User: The target is a DUF4440 domain-containing protein.

Target sequence: MPDTTDVIAAAEARAAALADGDAARLLELLHPDFCWTTHTGQVFDRTDYVRRNTEGVTVWRSQALVDPRVRVVGDTAVLLAEVADVVLGADGEPETFRMPMTQVWVRRGAGWVCLAGHAGPRLTATPTAG

Starting binder: VLEEVLRIYREFRRAASIVRTNIAKVLAEENPDEDRLARLLEVLEVLTRRLLRRVARVLNGEEEDEGEDLFDWGEDGSGSSDYYDFF

Modelled complex:
Amino acid sequence: MPDTTDVIAAAEARAAALADGDAARLLELLHPDFCWTTHTGQVFDRTDYVRRNTEGVTVWRSQALVDPRVRVVGDTAVLLAEVADVVLGADGEPETFRMPMTQVWVRRGAGWVCLAGHAGPRLTATPTAG
Amino acid sequence: VLEEVLRIYREFRRAASIVRTNIAKVLAEENPDEDRLARLLEVLEVLTRRLLRRVARVLNGEEEDEGEDLFDWGEDGSGSSDYYDFF
């Protein structure tokens, strides 16, 4: 139970670092060998991931983790959740992207760092009402 | 070093011009949407801070990938795109 709580807290800290554009904090939460697979199938290492999310045009408002589930096996944890990512576009309109997300966290020192993750695909749940 | 800084600035300038164009559109409306204007100004402020951070890192000896424009919206004048929004 404490490990589950700690992993969720780390994942929430990662979401907050994205929302704040806080590259230094984000780097603290990422394993040196970190890689991320995006909803379009691109793979980014730690440096590229942080650069794109804190130095590019993506303006984060928030990431909400919905119903996170954590399984801890020794020093490794797998977190499964749906996320709601809110960003601002060039037109100043907020947009929400919902997608499933898997995150792999590993124990390092006294804390947890994210080793890898996979987002997506984007849930496009608005069928035409006919 | 200087060439890389100038490249980053040109990329920023292009991205920021799209935001400024949208600001001008909002200000030209009969009843300007103040909330949208505030969000556009926030976007511009964020991009400016990111320009400064990227420039500082280049001046501190860090390299950036050539051929990749981090300040690329990918679409003209739209609010939605396939940017790397979901890292």

All structures and outcomes here are computed predictions, untested by experiment.

The first step makes the binder swaps R57→H and F86→L. R57 forms a salt bridge with target E55 near the like-charged R51, while F86 contacts target W36, H39, F97 and M99. What happens?

Advisor: The variant ranks about level, so the starting binder remains the working design. H57 hydrogen-bonds to target E55, and L86 rests against target T58. The new contacts may roughly offset those lost.

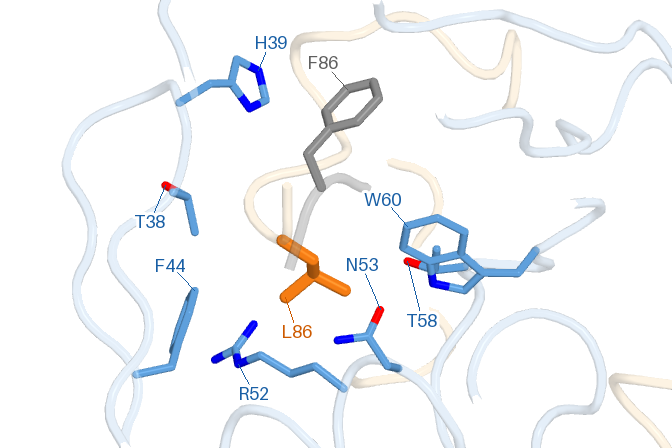
F86→L near target H39, F44 and T58, with the old side chain gray, the new one orange and target residues blue. These views use one predicted model apiece and draw its polar contacts as dashes; some don't hold up in repeat predictions, and the text doesn't count them.

User: What about R57→Y with F71→H? R57 pairs with target E55, and F71, in the binder's loop, lies against target G56 and V57.

Advisor: This ranks lower and is dropped. Y57 only grazes target E55, and H71 has no lasting contact. Losing the charge pair, the nonpolar packing or both could explain it.

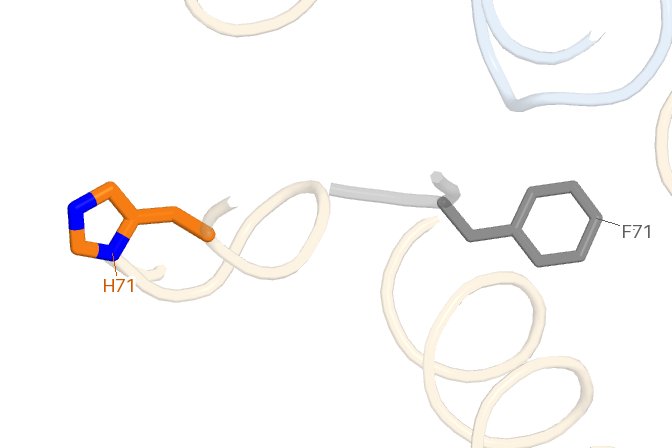
F71→H, with the old binder overlaid on the new pose and no target residue near enough to draw.

User: And E42→F with G79→H? E42, in the binder's second helix, brushes target R61 and L88, and loop residue G79 brushes target E95.

Advisor: The pair ranks far lower and is discarded. The binder cannot be placed reliably on the target, so there are no contacts to explain why.

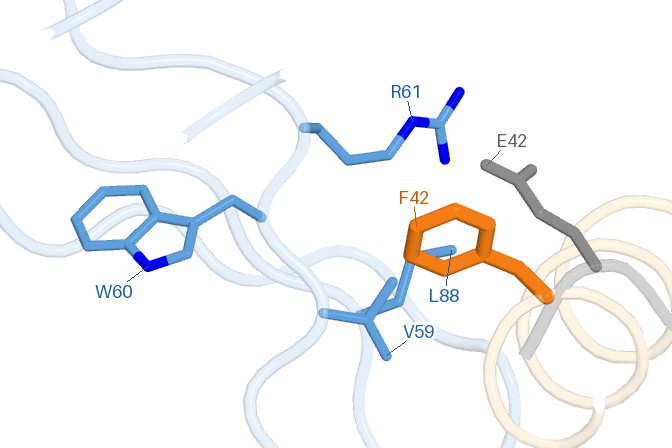
E42→F overlaid on the earlier pose, near target V59, W60, R61 and L88.

User: How do R36→E and L47→F fare, both in the second helix? R36 bonds to the backbone of target D91 and pairs with target E93, while L47 touches target V57.

Advisor: They rank far lower, leaving the working design unchanged. No dependable pose emerges. Glutamate may be repelled by the acidic target loop, or phenylalanine may be too bulky, but this step cannot separate the two.

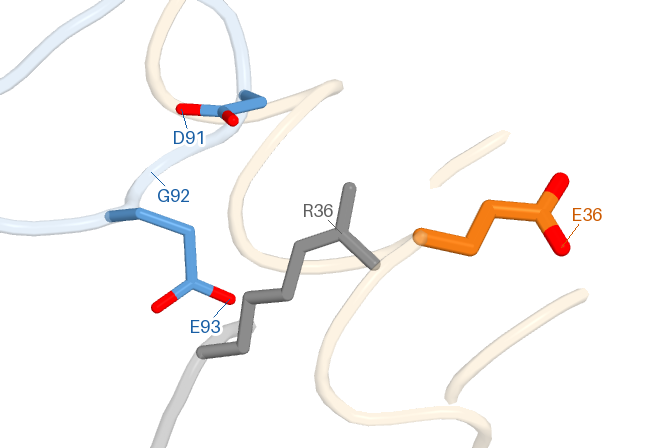
R36→E overlaid on the earlier pose, beside target D91, G92 and E93.

User: What comes of V43→L and Y84→F? Helical V43 sits against target L88, and Y84, in the binder's tail, skims target T58.

Advisor: The variant ranks far lower and is set aside. Its placement is too uncertain to tell whether the longer side chain or the missing hydroxyl is responsible.

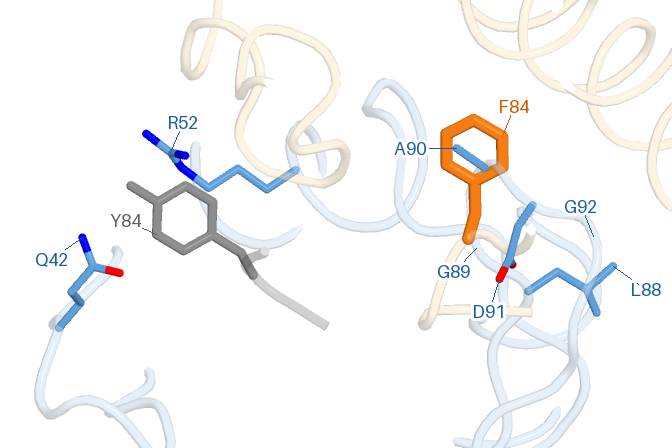
Y84→F overlaid on the earlier pose, with target Q42, R52 and L88 through G92.

User: Suppose F71→V accompanies F86→L. F71 covers target G56 and V57, and F86 nestles among target H39, F97 and M99.

Advisor: That ranks lower, and neither swap stays. V71 reaches only target G56, binder L47 also loses target V57, and L86 moves to target F44 and R52. Since F86→L is tolerated in the first step, poorer coverage of V57 is a plausible cause.

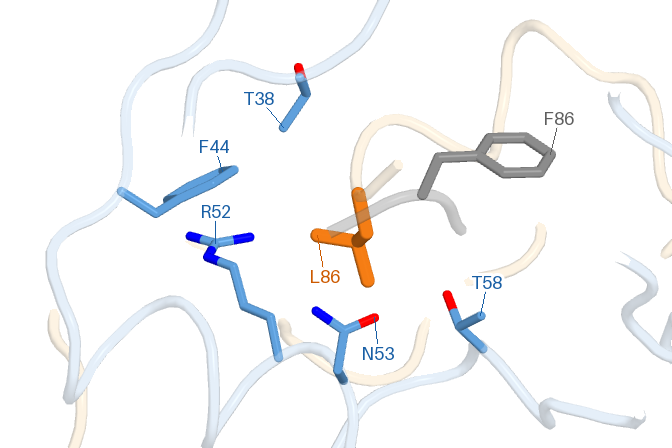
F86→L near target F44, R52 and T58, with the old binder overlaid on the new pose.

User: What about L40→H and F87→L? Helical L40 touches target D91 and G92. Terminal F87 lies against target T38, F44, Y49, R52 and N53, its backbone bonding to target R14 and Y49.

Advisor: These rank far lower and are dropped. H40 keeps both neighbors and adds a hydrogen bond to the D91 backbone, while L87 relocates to target H39, W60, F97 and M99. Binder R36 loses its bond to target D91, and binder R39 loses target L88. Either rearrangement might hurt, though the contacts hardly explain so large a fall.

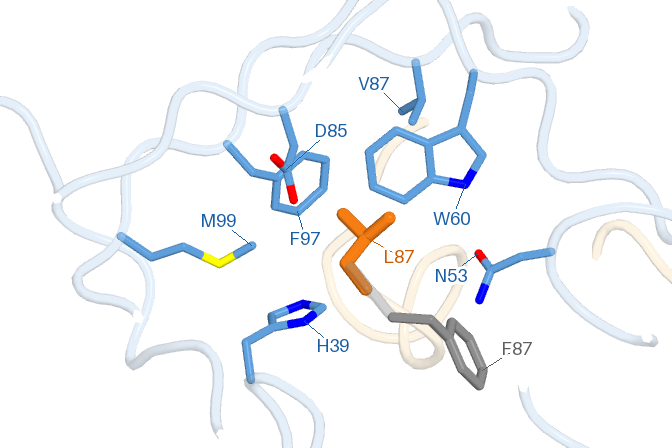
F87→L among target H39, W60, F97 and M99.

User: And Y84→M with F86→Y? Y84 has slight contact with target T58, and F86 leans on target H39, F97 and M99.

Advisor: The ranking is essentially unchanged, so the working design stands. M84 grazes target H39, while Y86 settles against target F44 and R52, hydrogen-bonding to R52 and, through its own backbone, to target N53. The tail seems to have comparable alternative arrangements.

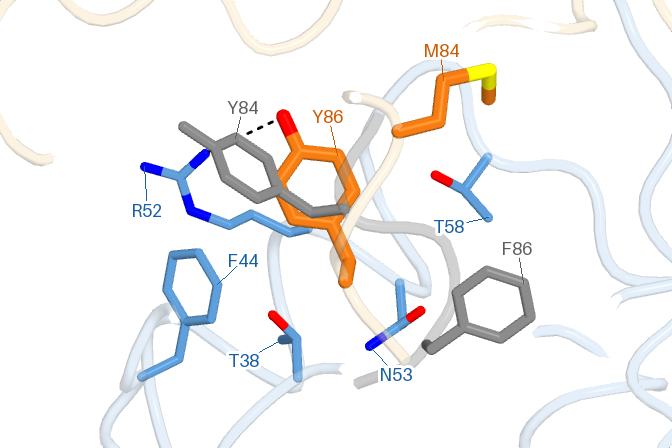
F86→Y and Y84→M near target F44, R52 and T58, with the old binder overlaid on the new pose.

User: How about R50→N and D85→E? Helical R50 hydrogen-bonds to the target backbone at T54, G56 and T58. Binder D85, in the tail, has no stable partner.

Advisor: This ranks higher and becomes the working design. N50 lies against target E55 and retains the G56 bond. E85 hydrogen-bonds to target T38 and T40 and touches target F44, while binder E64 gains a salt bridge to target R51. Glutamate's extra reach may anchor the tail while compact asparagine still fits the target loop, but neither swap is tested alone.

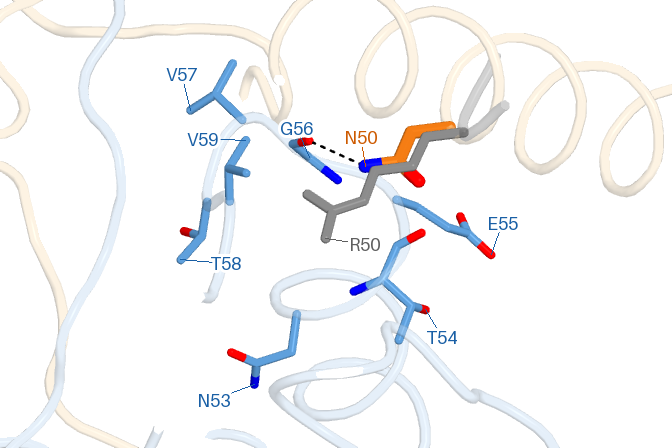
R50→N beside target N53 through V59.

User: What do R49→Q and L70→Q do? Helical R49 brushes target D20, G21 and T54. Loop residue L70 touches target R52 and shares a backbone hydrogen bond with target V57.

Advisor: They rank far lower than the new working design and are discarded. Q49 has no steady partner, Q70 merely skims target E55 through V57, and binder E64 and E68 lose their salt bridges to target R51 and R52. Leucine may help seat this whole binder loop, although R49→Q could contribute.

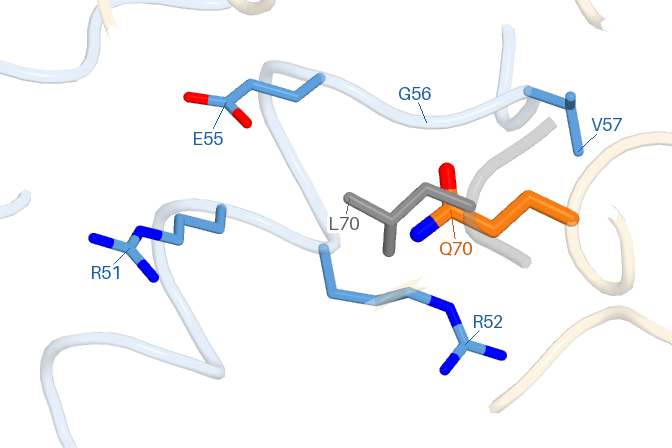
L70→Q near target R51, R52, E55 and V57.

User: What about L6→R in the first helix and E45→R in the second? Neither original residue consistently touches the target.

Advisor: The pair ranks higher, and both swaps join the working design. Neither arginine makes a lasting target contact, and some contacts elsewhere disappear, so the interface does not explain the gain. Reducing the binder's negative charge is one possibility.

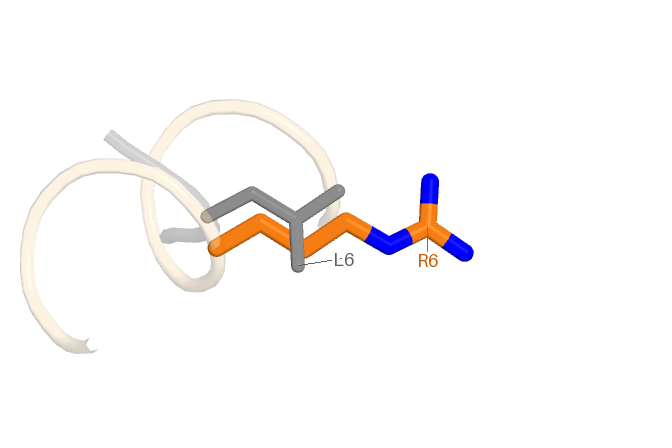
L6→R, with no target residue within drawing distance.

User: And E34→L with S81→A? Helical E34 has no regular target partner. In the tail, S81 touches target F97 and bonds through its backbone to target H39.

Advisor: It is roughly a tie, so neither is adopted. L34 stays off the interface, and A81 only brushes target E95 and F97. The serine's contacts appear dispensable, perhaps offset by binder V19 regaining target A90.

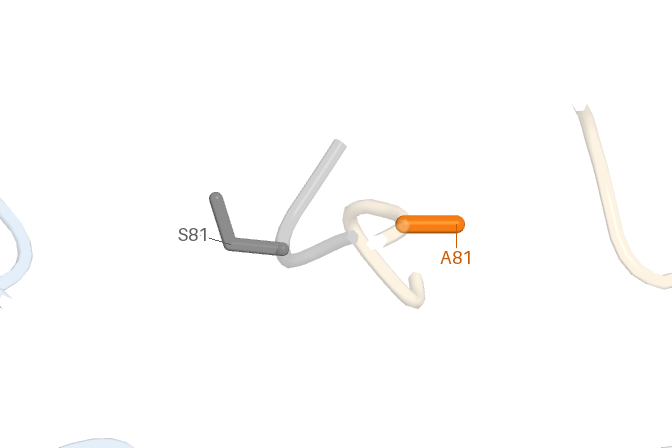
S81→A, with the old binder overlaid on the new pose and no target residue close enough to show.

User: What follows from L40→I and E63→T? L40 rests on target D91 and G92, while loop residue E63 lacks a stable contact.

Advisor: The rank holds about steady, and the working design stays. I40 still touches target D91 and T63 remains unengaged, though binder R39 loses target E93 and P94. Isoleucine may preserve enough of leucine's nonpolar packing.

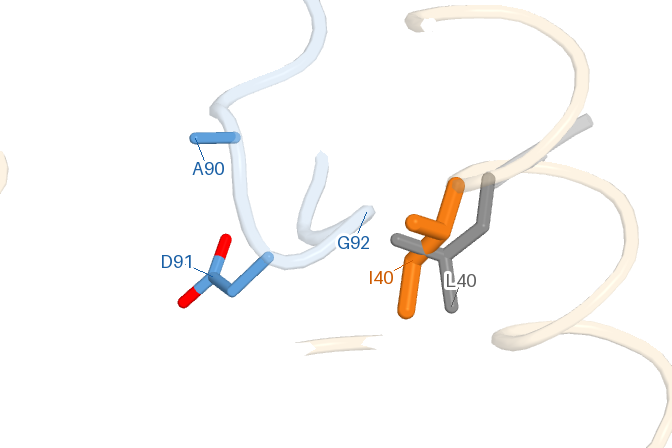
L40→I beside target A90, D91 and G92.

User: How do V43→Q and E85→T compare? V43 now contacts target V59 and L88. E85 hydrogen-bonds to target Q42 and, through its backbone, to target T38.

Advisor: They rank lower and are left out. Q43 keeps target L88 and bonds to the backbone of target G89, but loses V59. T85 touches target T38 and F44 without the hydrogen bonds. The cost may come from a poorer fit at the nonpolar patch, shorter reach in the tail, or both.

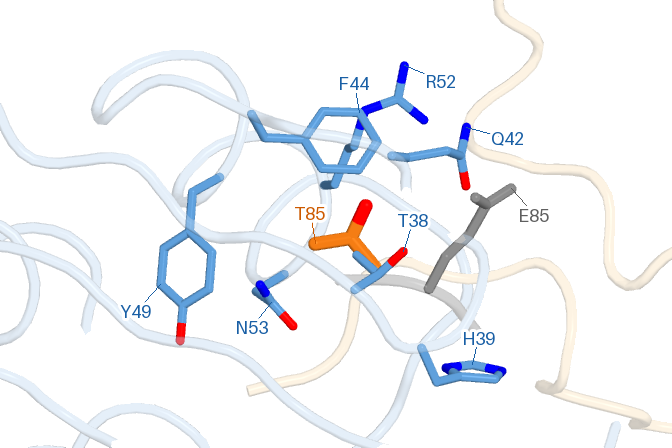
E85→T near target T38, Q42 and F44.

User: What about Y84→V with F87→Y? Y84 now lies against target T58, V87 and F97. F87 sits among target W60, D85, V87, F97 and M99.

Advisor: The result ranks lower, so both original residues stay. V84 scarcely reaches target H39, and Y87 shifts to target F44, Y49 and N53. Both positions leave the largely hydrophobic patch around target F97, which probably accounts for the decline.

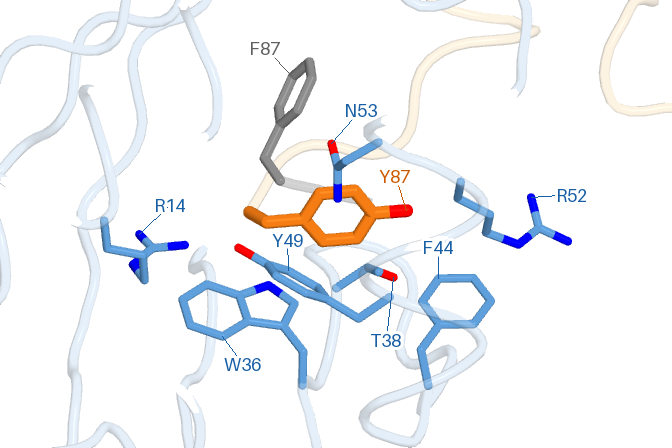
F87→Y near target F44, Y49 and N53.

User: And V19→L with N22→Y, in the first helix? V19 lightly touches target A90, while N22 bonds to that residue's backbone and contacts target D91.

Advisor: This ranks far lower and is not kept. No trustworthy pose is predicted. Larger side chains might crowd the target loop or cost the asparagine's hydrogen bond.

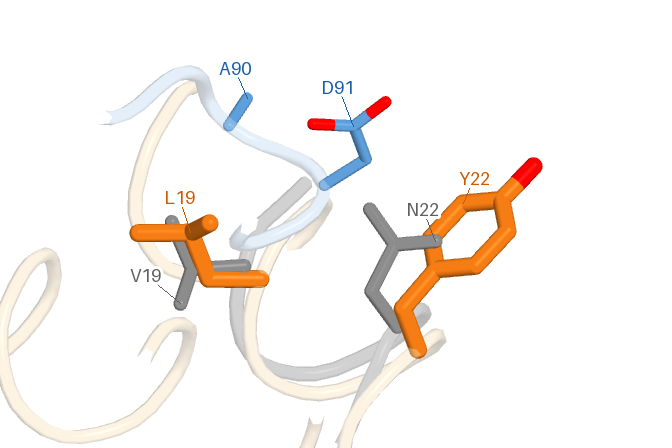
N22→Y and V19→L overlaid on the earlier pose, beside target A90 and D91.

User: Which design is best overall, and what does this target want from a binder?

Advisor: The best carries L6→R, E45→R, R50→N and D85→E. It ranks higher than the start and has a confidently predicted interface.

Final binder: VLEEVRRIYREFRRAASIVRTNIAKVLAEENPDEDRLARLLEVLRVLTRNLLRRVARVLNGEEEDEGEDLFDWGEDGSGSSDYYEFF

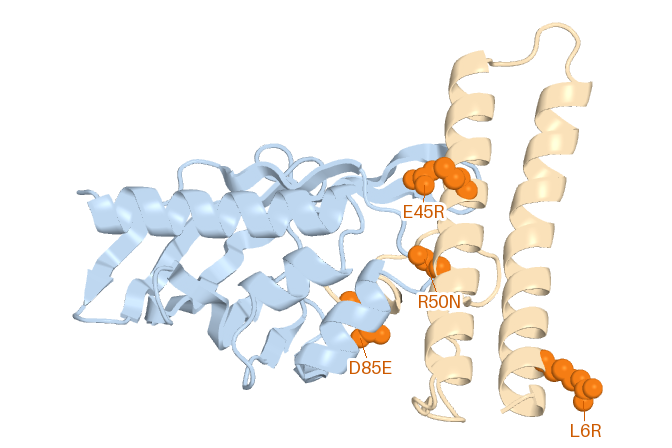
The final complex, with the target pale blue, the binder pale orange and side chains changed from the start as orange spheres.

The predictions favor hydrogen-bond donors and positive charge facing the target's acidic A90 to E93 stretch, supplied by binder N22, R36 and R39, with leucine or isoleucine at binder position 40. Target V57, V59 and L88 suit nonpolar partners, here binder V43, V46, L47, F71 and W73. Binder N50 and R57 meet target E55, while L70 sits alongside and acidic E64 and E68 pair with target R51 and R52.

In the binder's tail, the predictions favor aromatic Y84 and F87 against target V87 and F97, and a glutamate at 85 that hydrogen-bonds near target T38 and Q42. Position 86 appears more permissive. Arginines at binder positions 6 and 45 are favored together, despite lacking steady target contacts.

Because the swaps come in pairs, cautions about single positions are tentative. The predictions argue against an acid at binder position 36, extra bulk at 22, 42, 43 or 47, polar replacements at 70 or 71, and giving up the terminal phenylalanine.